Researcher: A tyrosine on a helix of the target, a TrkA-N domain-containing protein from Clostridium, lies against the heavy chain of an antibody Fv. Numbering runs sequentially along each chain.

The target is: MYNAIIGTGIFTKLLIENFIESNKNIILISNKDDLEKFKNDTSIIKKSLDIKNSKLIRYEILSKNYSKTIIYTDNDMLTLMLAESLKDIDNIYAIFNSKSINKLVTSNCNCLFIDEIFKKYFNEEIL

The starting Fv is: VH: QVQLVQSGAEVKKPGSSVKVSCKASGGDLSDLTIIWVRQAPGQGLEWMGRIPPYGDITNYAQKFQGRVTITADKSTTTAYMELSSLRSEDTAVYYCARMAVIGRVQVIVDWGQGTLVTVSS VL: DIQMTQSPSTLSASVGDRVTITCRASQSDERFFAWYQQKPGKAPKLLIYKASNLQSGVPSRFSGSGSGTEFTLTISSLQPDDFATYYCQQDWDGTITFGQGTKLEIK

Predicted starting complex, target first:
């Protein structure tokens, strides 16, 4: 059973690495241009879909048996749009770059905020 | 509540094609995913294909790939199933059904009344 | 390719009996596992979704359980209206598969 990663961002390679190290199967779903950056990665399956089309992504998630679905893009507004379109589906996780987007979230969210995680770690380990 | 009303029974000759319609009404139709399922006399249920609300990404059962075409007309909220190169084994009741999200998962919820297609020489 | 096998194919029972129908799948995802009832000349009717969730309007004598490769539908006290054919179903990787059916007959 595969885990889906929707979109790409600066931490996508690390996200993939963590899944692979945990012996988990991955499908990376993004625009064709995004996927070109991963063309030589033979450890994952890649699927080209227009991730700006939230209804298309919703159909993909509803028609497939993904174990977990992780939404992570360089654009927090795009990540929010996709998360909101999938908010009535189980096992959807959204990774945002900034906690400031949280004020726009209208539902319960399996949400991570990279800046908040970094701030906590910095406080605990350095300060 | 969504209701699905199908076109009437048809009698066809081997080698011909049939096109069954499925009109949806009532309820929220904005996220309308339709599947087609057939049932030969005295037999079980057999999935044929699925069409999502966008209509461009159909998924067909391997058995019917190449013979079945499923389409939708959003302006009339009607789905269609066309089966070509008919054989006597294609004699069945053809159902359309709607999938909806309940309990946070997609489930087959509403069924049409069925359309009997009889293929005989 | 998912193999789904229901047992038994035919079940004879009396009103008031507790009956159990089993469905075995070579691979499964209980999130997309459902049970349907079909009476002669009628479309199927959803009974159980997500393996164990009772659909609205379905009598509480119906229950579903299971995970992994084996799922069961149980009718705790059979009523005259329950004599029908029952199908398990799942949606796996975009492919919808039904079991072959279990005909529940009056003894």
């Amino acid at each position: 059973m595969y885990n889906a990663i929707i979109g790409t961002g600066i931490f996508t390679k690390l996200l993939i690495e963590n899944f692979i190290e945990s012996n988990k199967n991955i499908i990376l779903i993004s625009n064709k241009d995004d996927l070109e950056k991963f063309k030589n990665d033979t450890s994952i399956i890649k699927k080209s879909l227009d991730i700006k089309n939230s209804k298309l992504i919703r159909y993909e998630i509803l028609s497939k048996n993904y174990s977990k679905t992780i939404i992570y893009t360089d654009n927090d507004m795009l990540t929010l749009m996709l998360a909101e379109s999938l908010k009535d589906i189980d096992n959807i996780y959204a990774i945002f770059n900034s906690k400031s987007i949280n004020k726009l979230v209208t539902s319960n969210c399996n949400c991570l905020f990279i800046d908040e995680i970094f701030k906590k770690y910095f406080n605990e380990e350095i300060l | 509540q969504v209701q699905l009303v199908q076109s009437g029974a048809e009698v066809k000759k081997p080698g011909s094609s049939v096109k069954v319609s499925c009109k949806a009404s009532g309820g929220d139709l904005s996220d309308l995913t339709i599947i087609w399922v057939r049932q030969a006399p005295g037999q079980g249920l057999e999935w044929m294909g699925r069409i999502p609300p966008y209509g461009d990404i159909t998924n067909y059962a391997q058995k019917f790939q190449g013979r079945v075409t499923i389409t939708a007309d959003k302006s009339t909220t009607t789905a269609y199933m066309e089966l070509s190169s008919l054989r006597s084994e294609d004699t069945a009741v053809y159902y359309c059904a709607r999938m909806a999200v309940i309990g946070r998962v997609q489930v087959i919820v509403d069924w049409g009344q069925g359309t009997l297609v009889t293929v005989s020489s | 390719d998912i193999q789904m096998t229901q047992s038994p194919s035919t079940l004879s029972a009396s009103v008031g009996d507790r009956v159990t129908i089993t469905c075995r799948a070579s691979q499964s995802d209980e999130r997309f596992f459902a049970w349907y009832q079909q009476k002669p000349g009628k479309a199927p009717k959803l009974l159980i979704y997500k393996a164990s969730n009772l659909q609205s309007g379905v009598p509480s004598r119906f229950s579903g359980s299971g995970s992994g490769t084996e799922f069961t539908l149980t009718i705790s006290s059979l009523q005259p209206d329950d004599f029908a054919t029952y199908y398990c179903q799942q949606d796996w990787d975009g492919t919808i598969t039904f079991g072959q059916g279990t005909k529940l007959e009056i003894k």

How do they meet?

Modeller: Every structure and outcome here is a computational prediction, and none comes from an assay. That tyrosine, target Y59, meets heavy-chain R50, P52 and I57. CDR-H3 reaches target L62 on the same helix and the loop from D88 to D90. The light chain gathers around target M1 and N65.

Researcher: What would you expect from heavy-chain Q106->E / light-chain D93->G?

Modeller: Heavy-chain Q106, in CDR-H3, rests against target L62. Light-chain D93, in CDR-L3, forms a salt bridge with target K64 and a backbone hydrogen bond to N65. Expect weaker binding, likely. The mutant has no reliable pose. Losing the salt bridge or placing a charge beside leucine could hurt, but neither change is isolated.

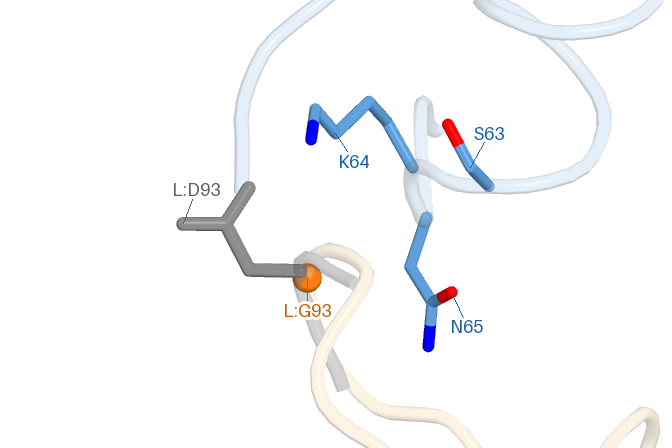
Light-chain D93->G near target S63, K64 and N65, with the old side chain gray, the new one orange and target residues blue. In every panel, a dashed line is a polar contact in that particular model; the text counts only contacts that most of the models share.

Researcher: Is light-chain D29->L / D91->E likely to be harmful?

Modeller: Light-chain D29, in CDR-L1, touches target M1 and hydrogen-bonds to N65, which also bonds to the backbone of light-chain D91 in CDR-L3. Yes, the pair is predicted to be harmful. No dependable pose emerges, so disruption of the polar contacts around target N65 is only an inference.

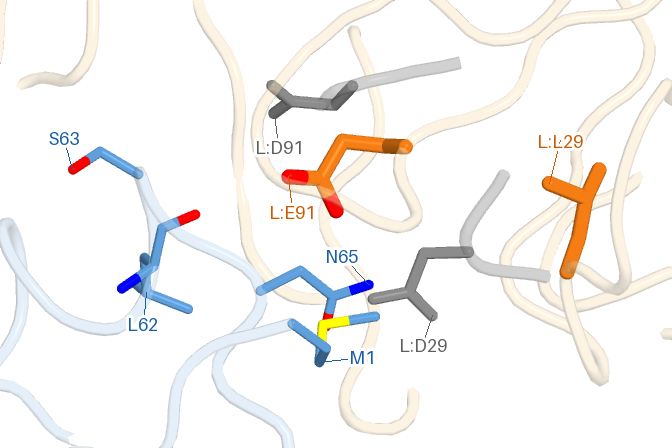
Light-chain D29->L / D91->E with target M1, L62, S63 and N65.

Researcher: How would you sort light-chain R31->K: stronger, weaker or unchanged?

Modeller: This CDR-L1 arginine hydrogen-bonds to the backbone of target Y66. The prediction is weaker, so the starting design remains the incumbent. The mutant's placement is uncertain. Lysine keeps the charge, which suggests that arginine's reach or hydrogen-bonding geometry matters.

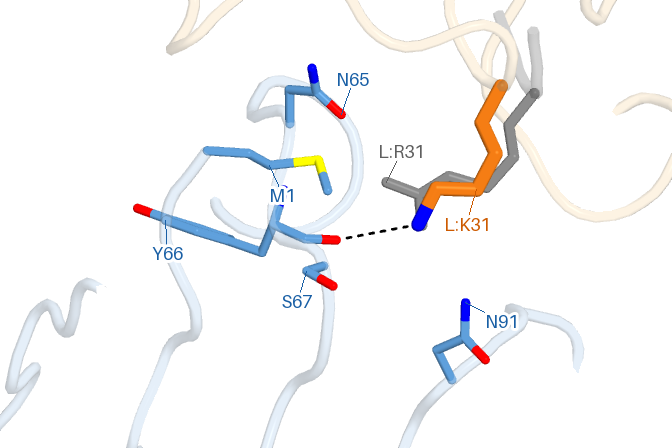
Light-chain R31->K with target M1, N65, Y66, S67 and N91.

Researcher: How does heavy-chain P52->F fare against the incumbent?

Modeller: The proline, in CDR-H2, sits against target Y59. The mutant is predicted to fare far better and becomes the incumbent. Phenylalanine touches target Y59, L62 and S63, and heavy-chain D31 and Y54 gain contacts with that tyrosine. Heavy-chain R50 and V101 lose their packing, and light-chain D29 loses its hydrogen bond. Broader coverage of the helix by an aromatic ring plausibly outweighs those losses.

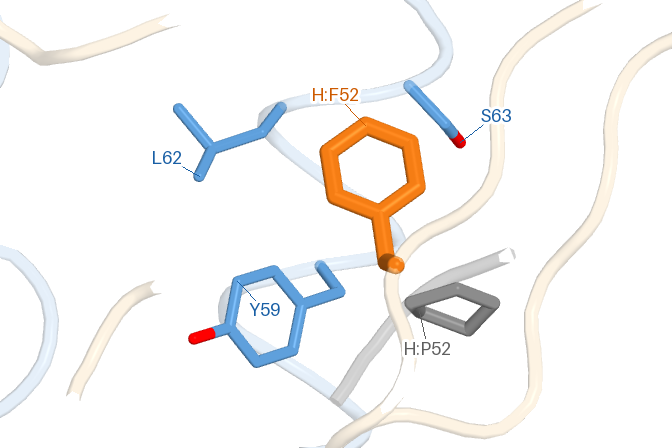
Heavy-chain P52->F with target Y59, L62 and S63.

Researcher: What should I expect from heavy-chain T33->I / R104->G?

Modeller: Heavy-chain T33, in CDR-H1, grazes target Y59. Heavy-chain R104, in CDR-H3, lies along target D88, I89 and D90, hydrogen-bonds to the backbones of K87, I89 and D90, and forms a salt bridge with D90. Expect stronger binding, probably, and both changes carry forward.

The isoleucine only brushes target L62, while the glycine keeps just the backbone bond to D90. Heavy-chain V101 regains target L62, and heavy-chain Q106 bonds to that leucine's backbone. Light-chain R31 shifts its bond from target Y66 to S67. Glycine may let the loop settle better, though this pair alone cannot assign credit.

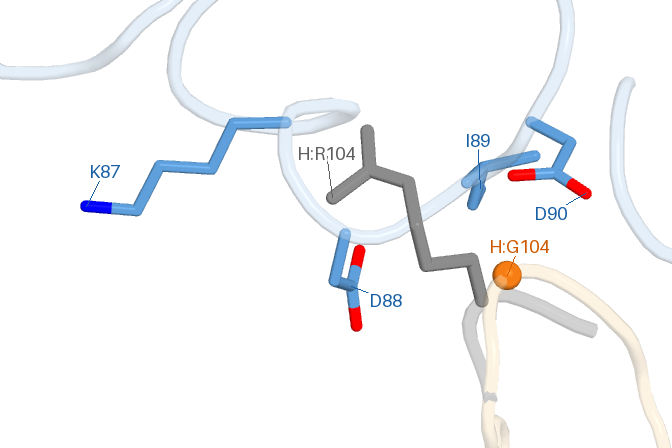
Heavy-chain R104->G with target K87, D88, I89 and D90.

Researcher: Would heavy-chain Q106->Y harm binding?

Modeller: The glutamine now both touches target L62 and bonds to its backbone. Yes, harm is predicted. Tyrosine contacts target Y59 and L62 but lacks that bond. Despite new hydrogen bonds elsewhere, heavy-chain F52 loses target L62 and S63, and heavy-chain Y54 loses target Y59. The extra ring seems to displace its neighbours.

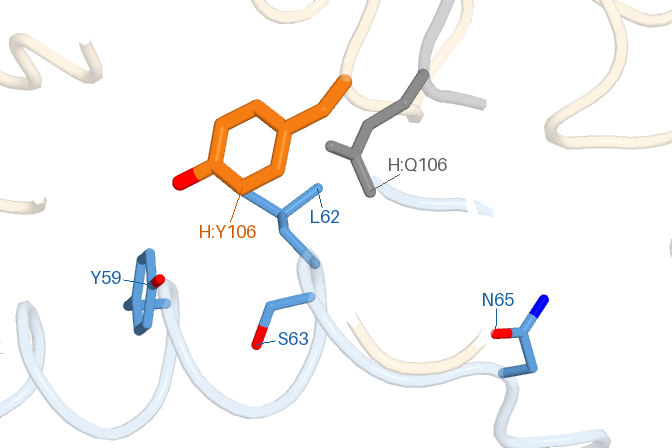
Heavy-chain Q106->Y with target Y59, L62, S63 and N65.

Researcher: Does light-chain D29->I belong under stronger, weaker or unchanged?

Modeller: In the incumbent, this aspartate simply rests on target M1. Predicted binding is much weaker, with no trustworthy pose. That modest contact does not explain so large a loss.

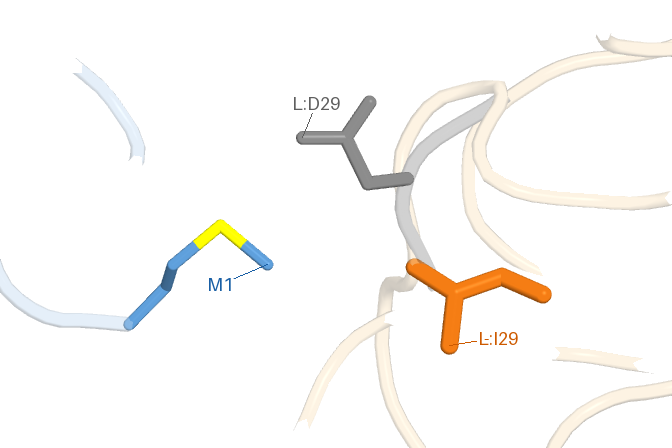
Light-chain D29->I near target M1, with the mutant laid onto the earlier design's pose.

Researcher: How does heavy-chain G104->T / light-chain K50->V compare with the incumbent?

Modeller: Both old residues hold target D90, the glycine through its backbone and the CDR-L2 lysine through a salt bridge. The mutant fares far worse in the predictions and cannot be placed with confidence. Valine cannot pair with a charge, and threonine may constrain CDR-H3, so either could be responsible.

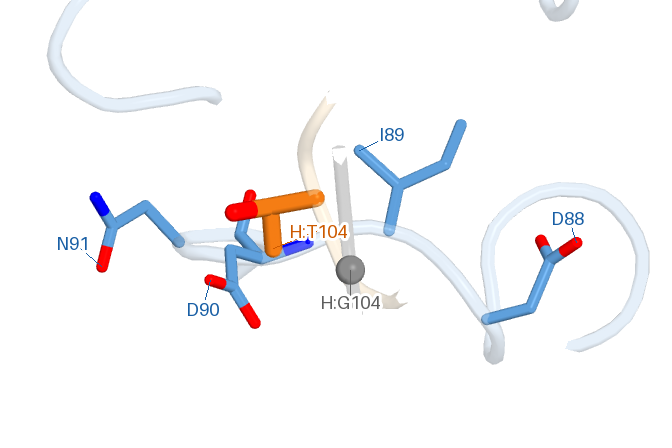
Heavy-chain G104->T near target D88, I89, D90 and N91, with the mutant laid onto the earlier design's pose.

Researcher: What would you expect from heavy-chain G104->L alone?

Modeller: The glycine offers only its backbone bond to target D90. Expect much weaker binding. Leucine keeps that bond and adds packing against target D88, I89 and D90, so lost contacts are no explanation. A hydrophobic side chain may suit this acidic loop poorly, or the binder's backbone may need glycine's freedom.

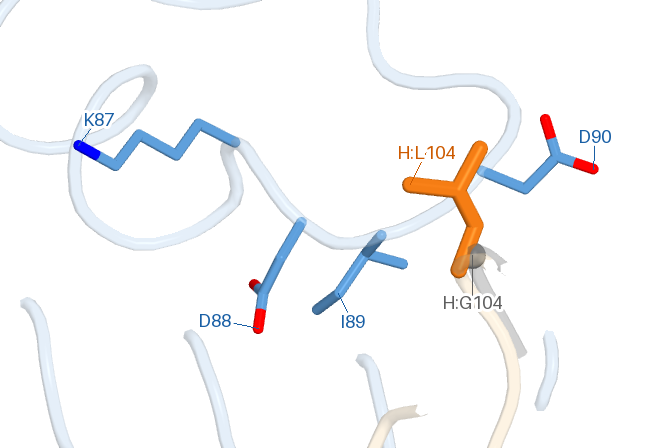
Heavy-chain G104->L with target K87, D88, I89 and D90.

Researcher: Is heavy-chain V101->W likely to hurt?

Modeller: This CDR-H3 valine nestles against target L62 and D88. Yes, it is predicted to hurt badly. No convincing pose results, but tryptophan may simply be too large for the space between helix and loop.

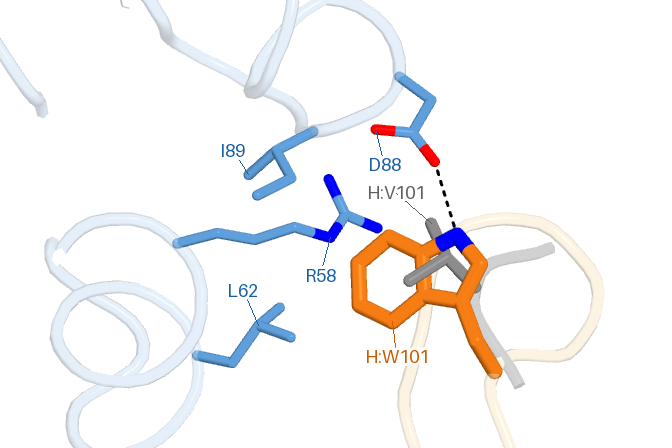
Heavy-chain V101->W with target R58, L62, D88 and I89.

Researcher: Where does heavy-chain G104->R fall: stronger, weaker or unchanged?

Modeller: This restores the original arginine in place of the glycine bonded to target D90, while keeping heavy-chain I33. Computed binding is weaker. Arginine recovers its packing, hydrogen bonds and salt bridge, yet still loses, which isolates glycine as helpful in this background. Perhaps those contacts do not repay the cost of ordering a long side chain and stripping away its water.

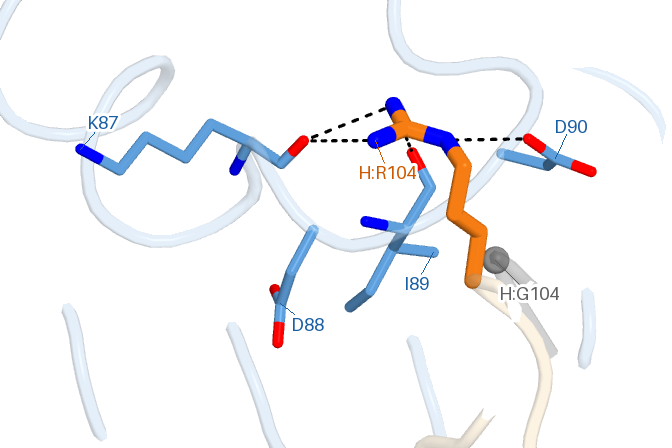
Heavy-chain G104->R with target K87, D88, I89 and D90.

Researcher: And how does heavy-chain G104->K fare?

Modeller: Against glycine, with its backbone bond to target D90, it is predicted to fare worse. Lysine retains the bond and lies along target D88 to D90, while heavy-chain V101 loses target L62. Both positive residues cost less than leucine, so charge near this acidic loop may partly offset a penalty for bulk.

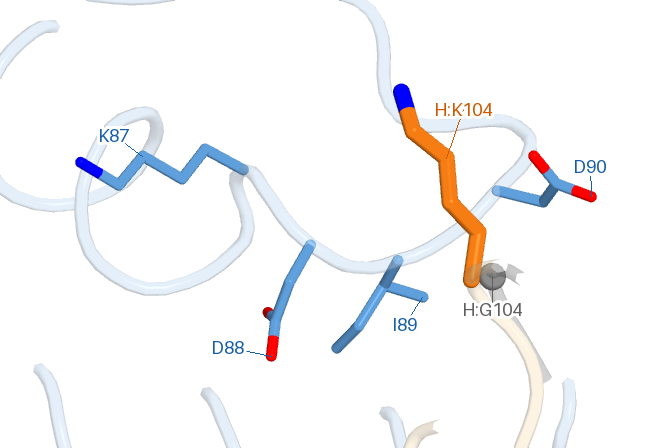
Heavy-chain G104->K with target K87, D88, I89 and D90.

Researcher: What do you expect of heavy-chain G103->L / G104->T?

Modeller: The first glycine skims target D90, and the second bonds to its backbone. Expect far weaker binding. Leucine finds no stable contact, while threonine keeps the bond and touches target D88 to D90. Heavy-chain I57 gains target E60, but light-chain K50 loses its salt bridge and light-chain R31 its bond to target S67. Replacing both glycines may reshape CDR-H3 and unsettle the neighbouring light chain.

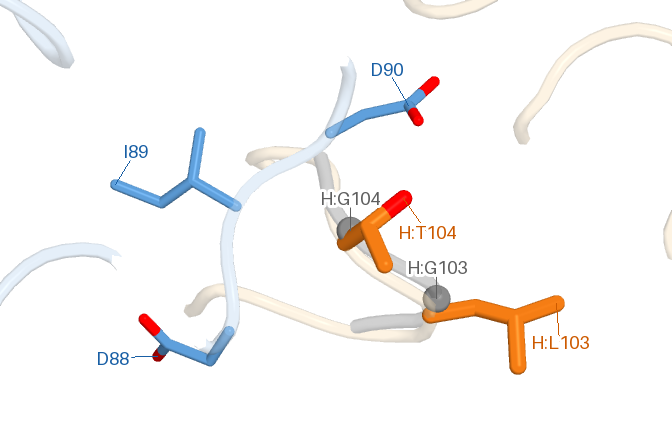
Heavy-chain G103->L / G104->T with target D88, I89 and D90.

Researcher: Is light-chain G94->L likely to be harmful?

Modeller: This CDR-L3 glycine makes only glancing contact with target S63 and K64. Yes, the predicted harm is large. Leucine packs against both residues, so the contacts do not explain it. The turn may need glycine's small size or flexibility.

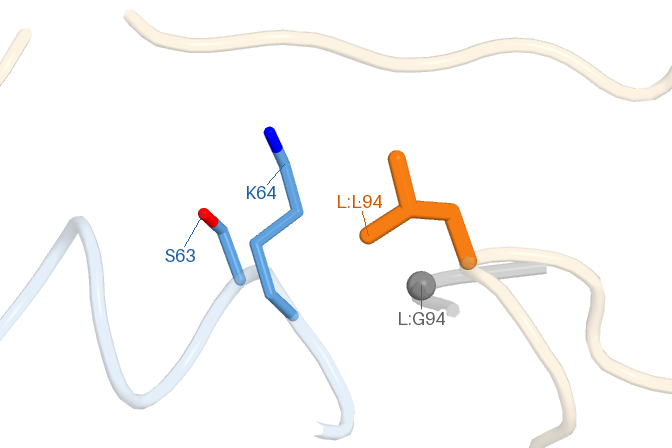
Light-chain G94->L with target S63 and K64.

Researcher: Is heavy-chain D31->T / light-chain F32->L stronger, weaker or unchanged?

Modeller: Heavy-chain D31, in CDR-H1, forms a salt bridge with target R58 and both touches and hydrogen-bonds to Y59, though it sits near the like charge of D88. Light-chain F32, in CDR-L1, covers target M1 and N65. Modelled binding is weaker. Threonine only grazes target Y59, leucine keeps N65 but loses M1, and light-chain R31 shifts back to target Y66. The lost polar contacts, the lost aromatic packing or both could account for it.

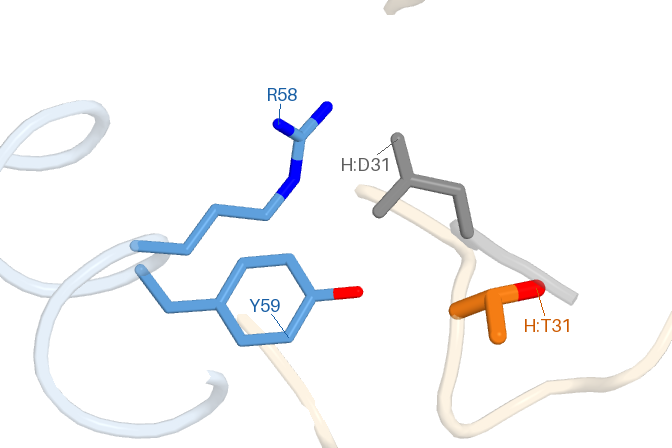
Heavy-chain D31->T with target R58 and Y59.

Researcher: Which design comes out best overall?

Modeller: The one carrying heavy-chain T33->I / P52->F / R104->G. It is predicted to bind far better than the start, with moderate confidence in the modelled interface.

Its sequence is: VH: QVQLVQSGAEVKKPGSSVKVSCKASGGDLSDLIIIWVRQAPGQGLEWMGRIFPYGDITNYAQKFQGRVTITADKSTTTAYMELSSLRSEDTAVYYCARMAVIGGVQVIVDWGQGTLVTVSS VL: DIQMTQSPSTLSASVGDRVTITCRASQSDERFFAWYQQKPGKAPKLLIYKASNLQSGVPSRFSGSGSGTEFTLTISSLQPDDFATYYCQQDWDGTITFGQGTKLEIK

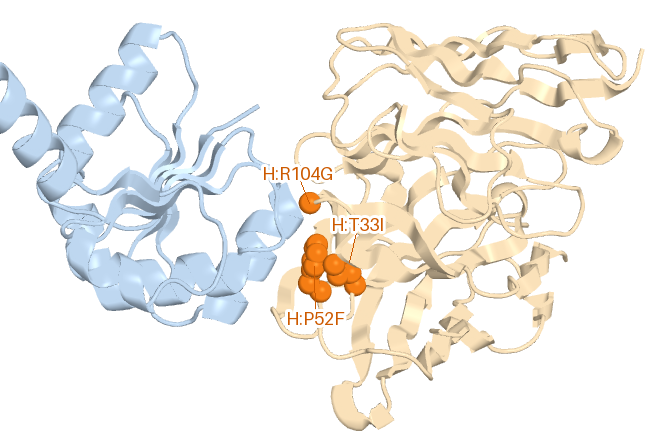
The whole final complex, with the target pale blue, the binder pale orange and the side chains that differ from the start as orange spheres.

Researcher: What does this target want from a binder?

Modeller: The predictions favor an aromatic ring at heavy-chain 52, spanning target Y59, L62 and S63. Beside target L62, they prefer compact heavy-chain V101 and hydrogen-bonding Q106 to the large rings tried there. At target D90, they favor a backbone bond from glycine at heavy-chain 104. In the light chain, they favor aspartate at 29, arginine at 31 and glycine at 94.

The salt bridges from heavy-chain D31 and light-chain K50, and the ring of light-chain F32, look worth keeping, although that evidence comes from paired changes. The separate contribution of heavy-chain I33 remains unclear. The predictions argue against filling the interface glycines with larger side chains, especially leucine, even when that adds contacts.